The starting design is an 83-residue helical minibinder that rests its third and fourth helices against the strands and neighbouring loops of a STAS/SEC14 domain-containing protein from Hyphomicrobiales. All structures and binding effects here are computed estimates that await experimental testing.

Target sequence: MSLHLQSVRVKTGSHDTEGLLIFADDLLVAVLVRLSDDHEEDAGKWFLEAGFDGADDPVQPKFVDLDEAQAWIYRRLGGH

Starting design: MSEVEKLLAEMPLEELEELVEELPPETRALLRKVIRQYKERGGDSFRRKNLAAAVYIIISPGNGGDAEEFIREWLERRARRRQ

In silico complex, binder last:
């Protein structure tokens, strides 16, 4: 299993304008949004806006960077 | 959840598919794939609220303006066609 990342620009009325779609084997598994400077100590983190299958989590974590996000998603999708 | 995400989550799936057909080609192709995935894997594995969030994010760059404005205008056009 490999993850494919696709950037999207977000225009939803907030300053969080960087979005990322993550696919595993051509299936959408996560949607991330990069938190703007409005989020203080969480600025620049990647927020799990939506997750699917094993990547769905009601807590909706904030990742320090994309390496952390991809590792987390990989593990949640059964990557042992 | 934003007002737009609520509209997308409450919209009948058939109506959402009609909206997707009016989007630019790249955006339309992506959302067709996401909706097909939802139809095949939905329920606990792919919840409707997560579909709505994904659609909202994906639509936002492809409408030439605010995603909320695009969706409201589309709904108004659809309502006029049914009169």
């Amino acid at each position: 299993m490999s993850l494919h990342l696709q950037s999207v620009r977000v225009k939803t009325g907030s300053h969080d304008t960087e979005g990322l779609l993550i696919f595993a084997d051509d299936l959408l598994v996560a949607v991330l949004v990069r938190l703007s400077d409005d989020h203080e100590e969480d600025a620049g983190k990647w927020f799990l806006e939506a997750g699917f299958d094993g990547a769905d989590d009601p807590v909706q974590p904030k990742f320090v960077d994309l390496d952390e996000a991809q590792a987390w998603i990989y593990r949640r999708l059964g990557g042992h | 959840m934003s007002e737009v995400e609520k509209l997308l989550a409450e919209m009948p799936l058939e109506e959402l598919e009609e909206l997707v057909e009016e989007l630019p080609p790249e955006t339309r192709a992506l959302l067709r794939k996401v909706i097909r995935q939802y139809k095949e894997r939905g329920g606990d594995s792919f919840r409707r609220k997560n579909l709505a969030a994904a659609v909202y994010i994906i639509i936002s760059p492809g409408n030439g303006g605010d995603a909320e404005e695009f969706i409201r205008e589309w709904l108004e056009r659809r309502a006029r066609r049914r009169q």

On binder helix 3, L30, V34 and Q37 lie against the target's F23, L27 and L28, while K33 and R41 pair with its D26 and D53. On helix 4, F46 and N50 meet the target's F52, and I57 and I58 cover its V10, V31 and L21. Every swap is in the binder, and each variant is compared with the working design, the best so far.

What consequence does L7E/I57F have for binding?

Result: Predicted binding becomes much weaker. On helix 4, F57 keeps isoleucine's contacts with the target's V10 and V31 and adds T12, V33 and E49, but the binder's K33 loses its salt bridge. Position 7, on helix 1, has no lasting target contact either way. The contacts do not explain so large a drop, though a charge replacing leucine might unsettle the binder's fold.

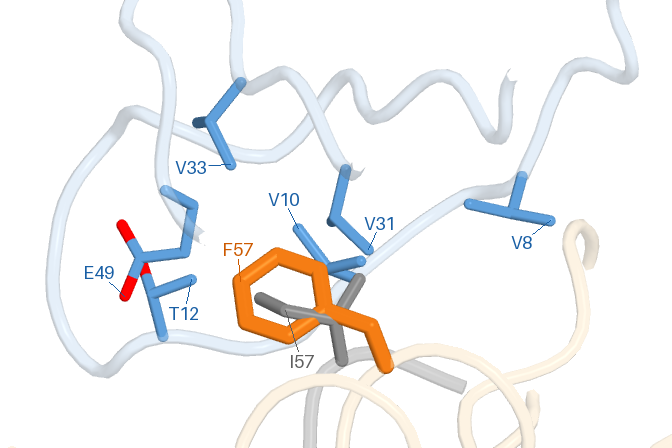
I57F near target V10, V31 and V33, with the old side chain gray, the new one orange and target residues blue. Only one of the repeated predictions is pictured each time, with dashes for its possible hydrogen bonds; the text counts only contacts that most of the models share.

Is there any binding benefit from L30N?

Result: None; it is a major predicted liability. L30 rests on the target's F23, and with asparagine the binder has no reliable placement. A polar amide is probably a poor cover for that aromatic ring.

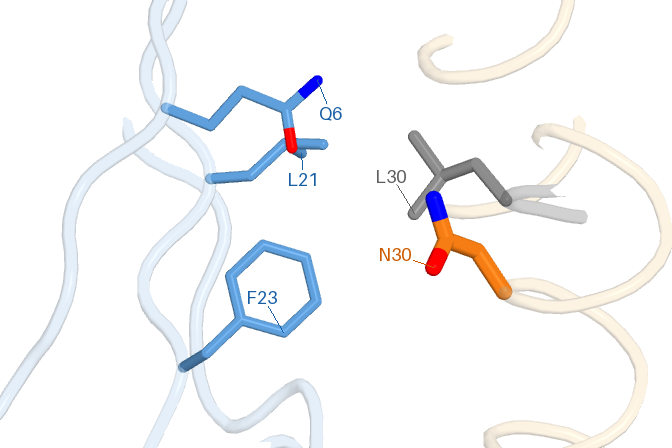
L30N with target Q6, L21 and F23.

How does Q37L/F46R/S60D affect affinity?

Result: Predicted affinity falls sharply, and the binding position becomes uncertain. Leucine cannot make Q37's hydrogen bond to the backbone of target L28. The other swaps replace a ring lying on target F52 and a serine bonded to the backbone of target K11. Any of these could matter.

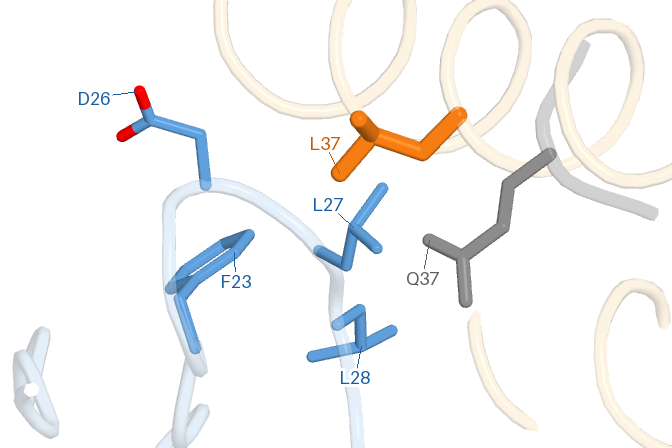
Q37L with target F23, D26, L27 and L28.

What does Q37N/I58S do to binding?

Result: Binding is predicted to weaken greatly, with no dependable arrangement of the complex. Asparagine keeps glutamine's amide but may be too short to reach the target's L28 backbone. Serine at 58 gives up the hydrophobic bulk that covered target L21.

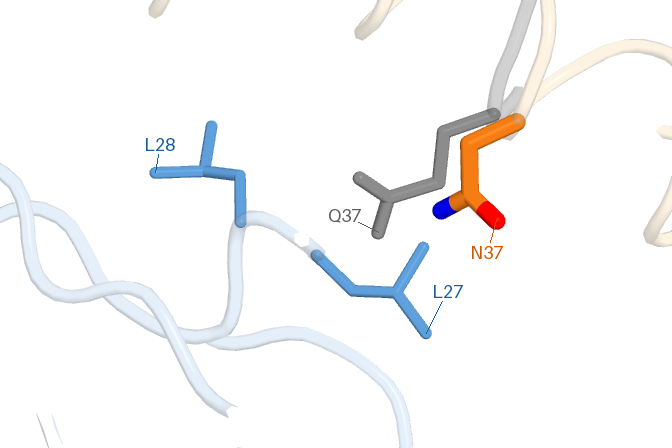
Q37N with target L27 and L28, the variant laid onto the earlier design's pose.

Does R41I/A54V bring any benefit?

Result: No, the modelled cost is large, and the binder finds no clear resting place. Isoleucine cannot replace R41's salt bridge to target D53. A54 only grazes the target's L28, V31 and F52, yet a branched valine might crowd that spot on helix 4.

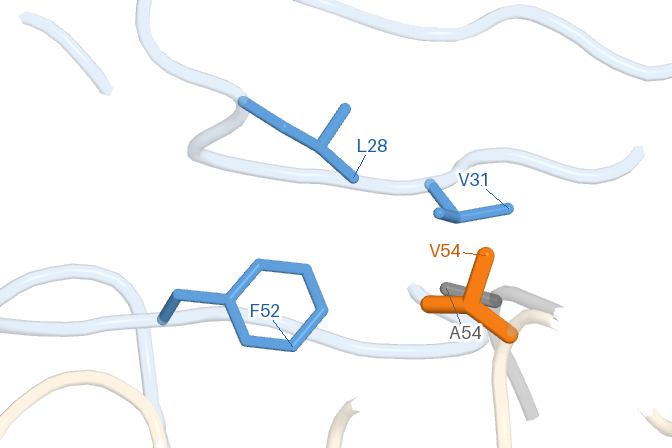
A54V with target L28, V31 and F52.

What is the effect of F46R/I57F/P61A on affinity?

Result: Predicted affinity increases, and this becomes the working design. R46 trades phenylalanine's contact with target F52 for an acidic loop, pairing with D56, bonding to the D57 backbone and lying against P58. F57 spreads over the target's V10, G19, V31, V33 and E49. A61 settles on target V8, where proline merely brushed R9.

The binder shifts, bringing its Y56 against target V10 and the K11 backbone, while its K33 and R47 lose salt bridges and S45 loses a backbone hydrogen bond. F46R and I57F each appeared in a losing variant, so the accompanying swaps matter, and none can take sole credit.

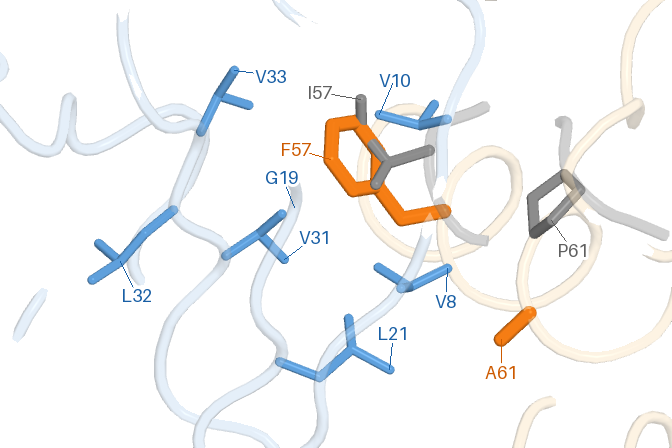
I57F and P61A with target V8, V10, G19, V31 and V33.

What follows for binding from M1F/Q37L/K49E?

Result: Computed binding becomes far weaker, and the docking is unresolved. All three original residues only skim the target in the working design, so lost contacts explain little. K49E may be unwelcome because it makes helix 4 more negative near an acidic surface.

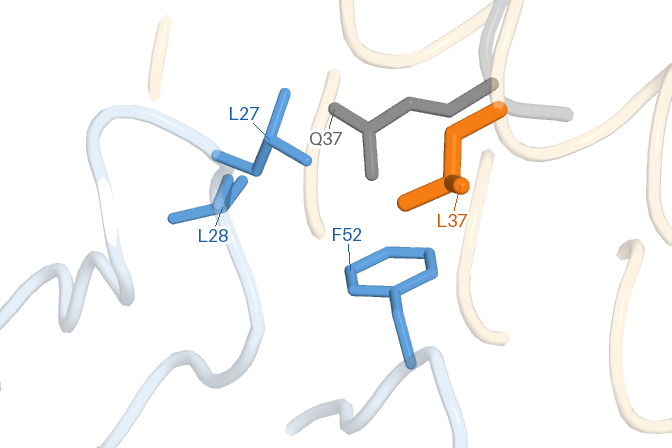
Q37L with target L27, L28 and F52.

Is anything gained from L30V/N50V/F57R?

Result: Nothing; the predicted penalty is heavy, and no trustworthy placement emerges. V30 offers target F23 less surface. V50 cannot make N50's hydrogen bonds to the target's G51 backbone and D56. R57 brings a charge to the target's valine patch. Each is a plausible cause.

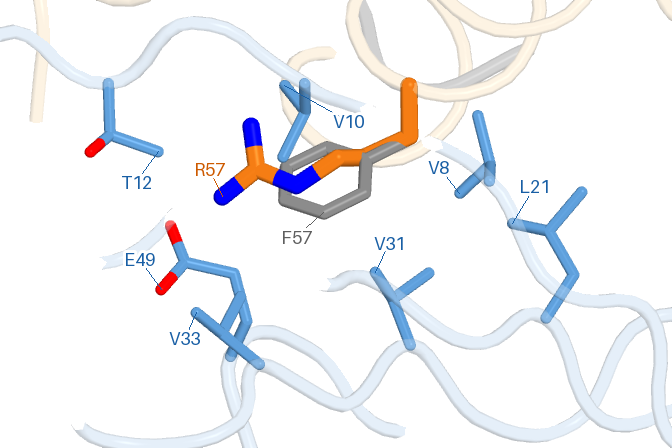
F57R with target V10, V31, V33 and E49, the variant laid onto the earlier design's pose.

How does affinity respond to V34I/R41H/R46K?

Result: Predicted affinity drops steeply. I34 still sits on target L28, but H41 loses the salt bridge to target D53. K46 keeps the pairing with target D56 while losing arginine's packing and its bond to the D57 backbone. Arginine's reach and broad, hydrogen-bonding tip seem to offer more than charge alone.

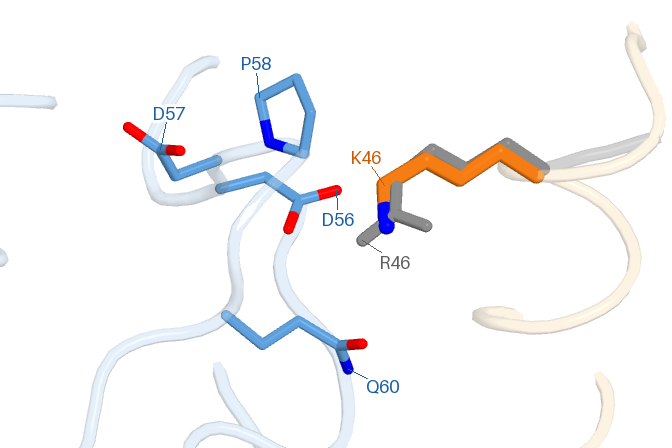
R46K with target D56, D57, P58 and Q60.

What consequence does Q37V/S60W/D66Y have?

Result: Binding is expected to be much weaker. The binder adopts a different orientation, with V37 against target D26 and W60 extending serine's contact with target V10 to T12 and E49. In the binder's loop, Y66 loses aspartate's salt bridge to target K11. The added bulk may displace the binder more than it improves the fit.

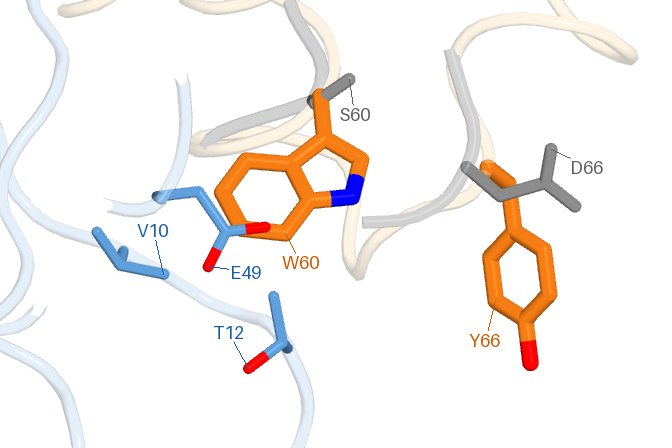
S60W and D66Y with target V10, T12 and E49, the old binder laid onto the new pose.

Is there a benefit from R46K/Y56D?

Result: No, it is a serious predicted liability that leaves the binder's position in doubt. Arginine again leaves the target's acidic loop. Aspartate at binder position 56 also removes the tyrosine that lay on target V10 and bonded to the K11 backbone, and is probably too small and charged to substitute.

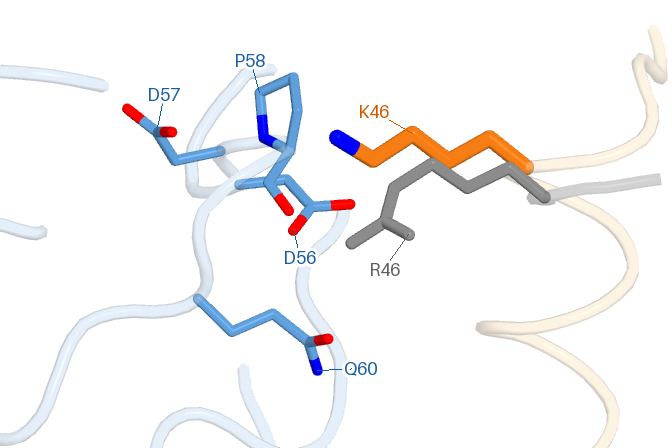
R46K with target D56, D57, P58 and Q60.

What does E5D/R46K/F57A do to affinity?

Result: Modelled affinity decreases greatly. D5 withdraws a negative charge from beside target E49, but K46 scarcely reaches target D56, and A57 only brushes the target's R9, V10 and V31. The binder shifts and its Y56 leaves target V10. New contacts from its Q37 and A61 apparently cannot make up for the lost packing.

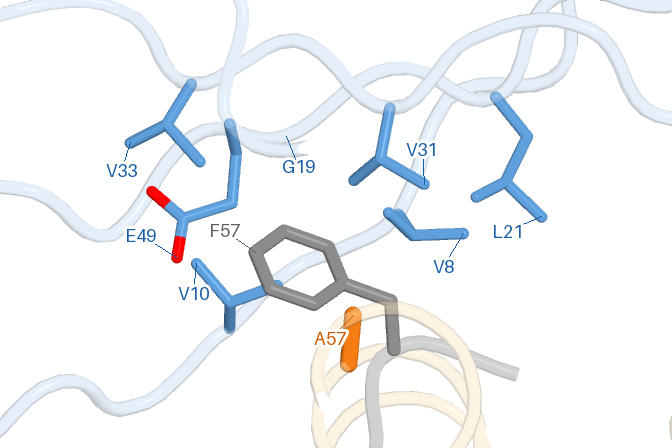
F57A with target V8, V10, V31 and V33.

How does M1P change binding?

Result: Predicted binding is essentially unchanged, and the swap is not kept. Methionine and proline both just graze target E49, suggesting that this end of the binder contributes little.

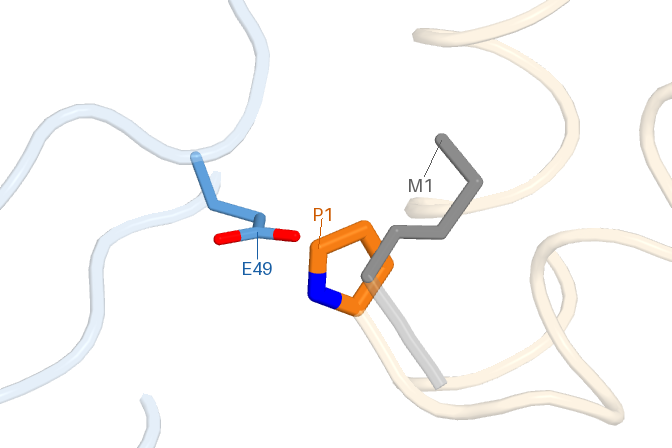
M1P with target E49.

Does Y56E/A61H offer any benefit?

Result: None; the computed loss is large. H61 stays on target V8 and adds a bond to the R9 backbone, and binder S60 bonds to the target's K11 backbone. However, E56 gives up tyrosine's hold on target V10 and K11 for a faint touch on T12, and binder F57 leaves target G19. Both variants with an acid at 56 fare badly, hinting that the ring matters, though neither isolates it.

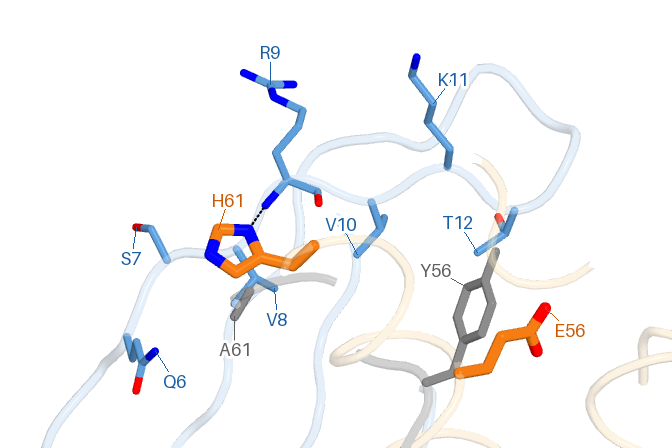
A61H and Y56E with target V8, R9, V10, K11 and T12.

What is the effect of L30I on affinity?

Result: Predicted affinity rises, and the swap joins the working design. Isoleucine still covers target F23, while binder V34 gains contact with target F52 and Q37 with target D53. The change in branching probably seats helix 3 better. Together with L30N, this suggests that position 30 needs a hydrophobic side chain and is sensitive to its shape.

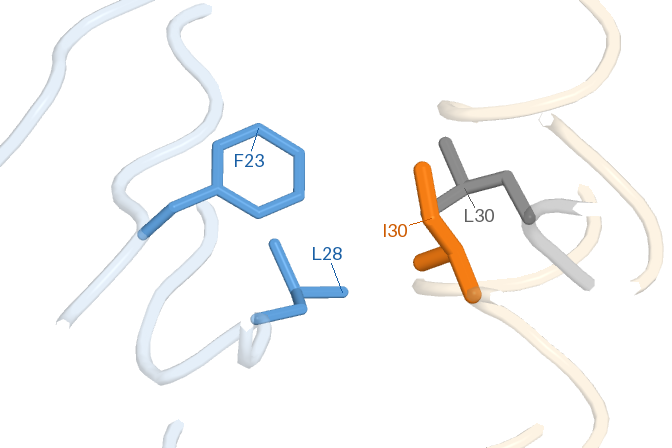
L30I with target F23 and L28.

What happens to binding with R46K/F57L/A61T?

Result: Predicted binding weakens severely, and the complex has no convincing arrangement. Lysine replaces the arginine spanning target D56 to Q60, leucine offers the valine patch less surface than phenylalanine, and threonine adds a polar branch beside target V8. R46K recurs in losing variants, but always with other swaps, so its share is unknown.

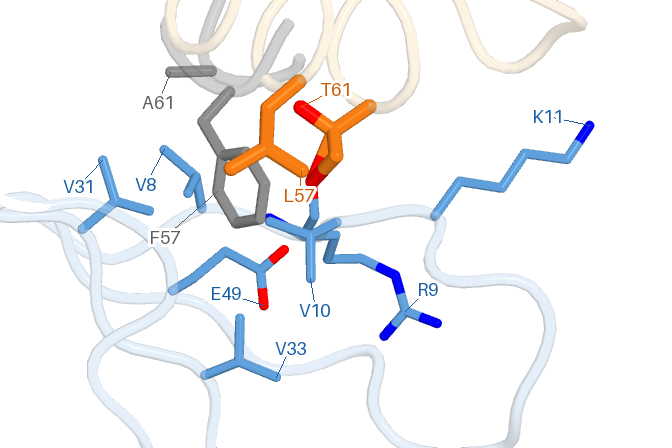
F57L and A61T with target V8, V10, V31 and V33.

Is there any binding benefit from Q37R/A53K?

Result: Yes, a predicted benefit, and both swaps are kept. Q37 hydrogen-bonded to target D53, whereas R37 forms a salt bridge with it and also bonds to the target's L28 backbone. On helix 4, A53 hardly reached target E49 and A50, but K53 lies along both and pairs with E49. Binder R47 regains its salt bridge to target D56, and R41 packs against target D53. Long, positive side chains appear to suit this acidic rim, although the two contributions cannot be separated.

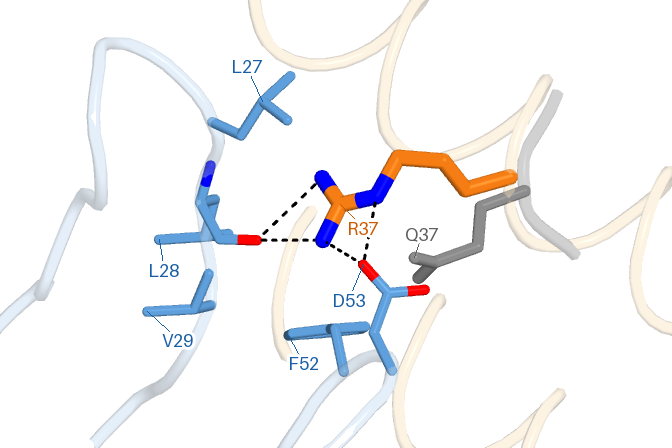
Q37R with target L27, L28, F52 and D53.

The best design overall carries L30I/Q37R/F46R/A53K/I57F/P61A. It is predicted to bind far better than the start, and its interface is modelled with confidence.

Final design: MSEVEKLLAEMPLEELEELVEELPPETRAILRKVIRRYKERGGDSRRRKNLAKAVYFIISAGNGGDAEEFIREWLERRARRRQ

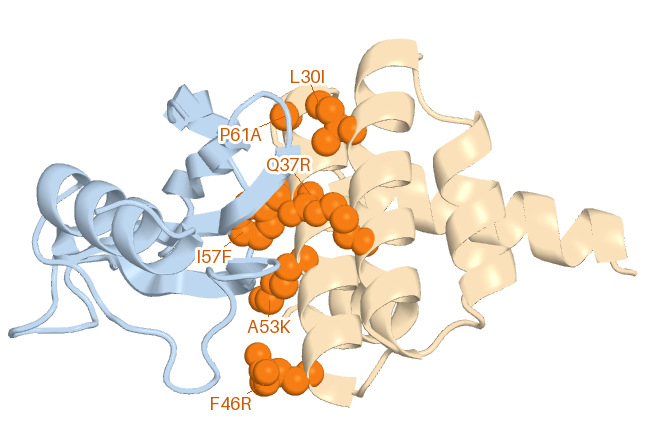
The final complex, with the target pale blue, the binder pale orange and side chains that differ from the start as orange spheres.

For this target, the predictions favor a hydrophobic centre bordered by complementary charges. In the centre, binder I30 covers target F23, V34 meets L28 and F52, and I58 meets L21. A broad ring at binder position 57 spans the target's V10, V31 and V33, while small alanines at 54 and 61 fit against its F52 and V8. Binder N50 supplies hydrogen bonds to the target's G51 backbone and D56.

Around the rim, they favor binder arginines at 37 and 41 for target D53, arginines at 46 and 47 for target D56, and lysine at 53 for target E49. The binder's Y56 and D66 hold the target's K11.

The clearest thing to avoid is a small polar residue such as asparagine at position 30. With less certainty, since these swaps came in groups, the predictions also disfavor shrinking or charging position 57, making 58 polar, putting an acid at 56, adding bulk at 60, and replacing the arginines at 41 and 46, even with lysine at 46.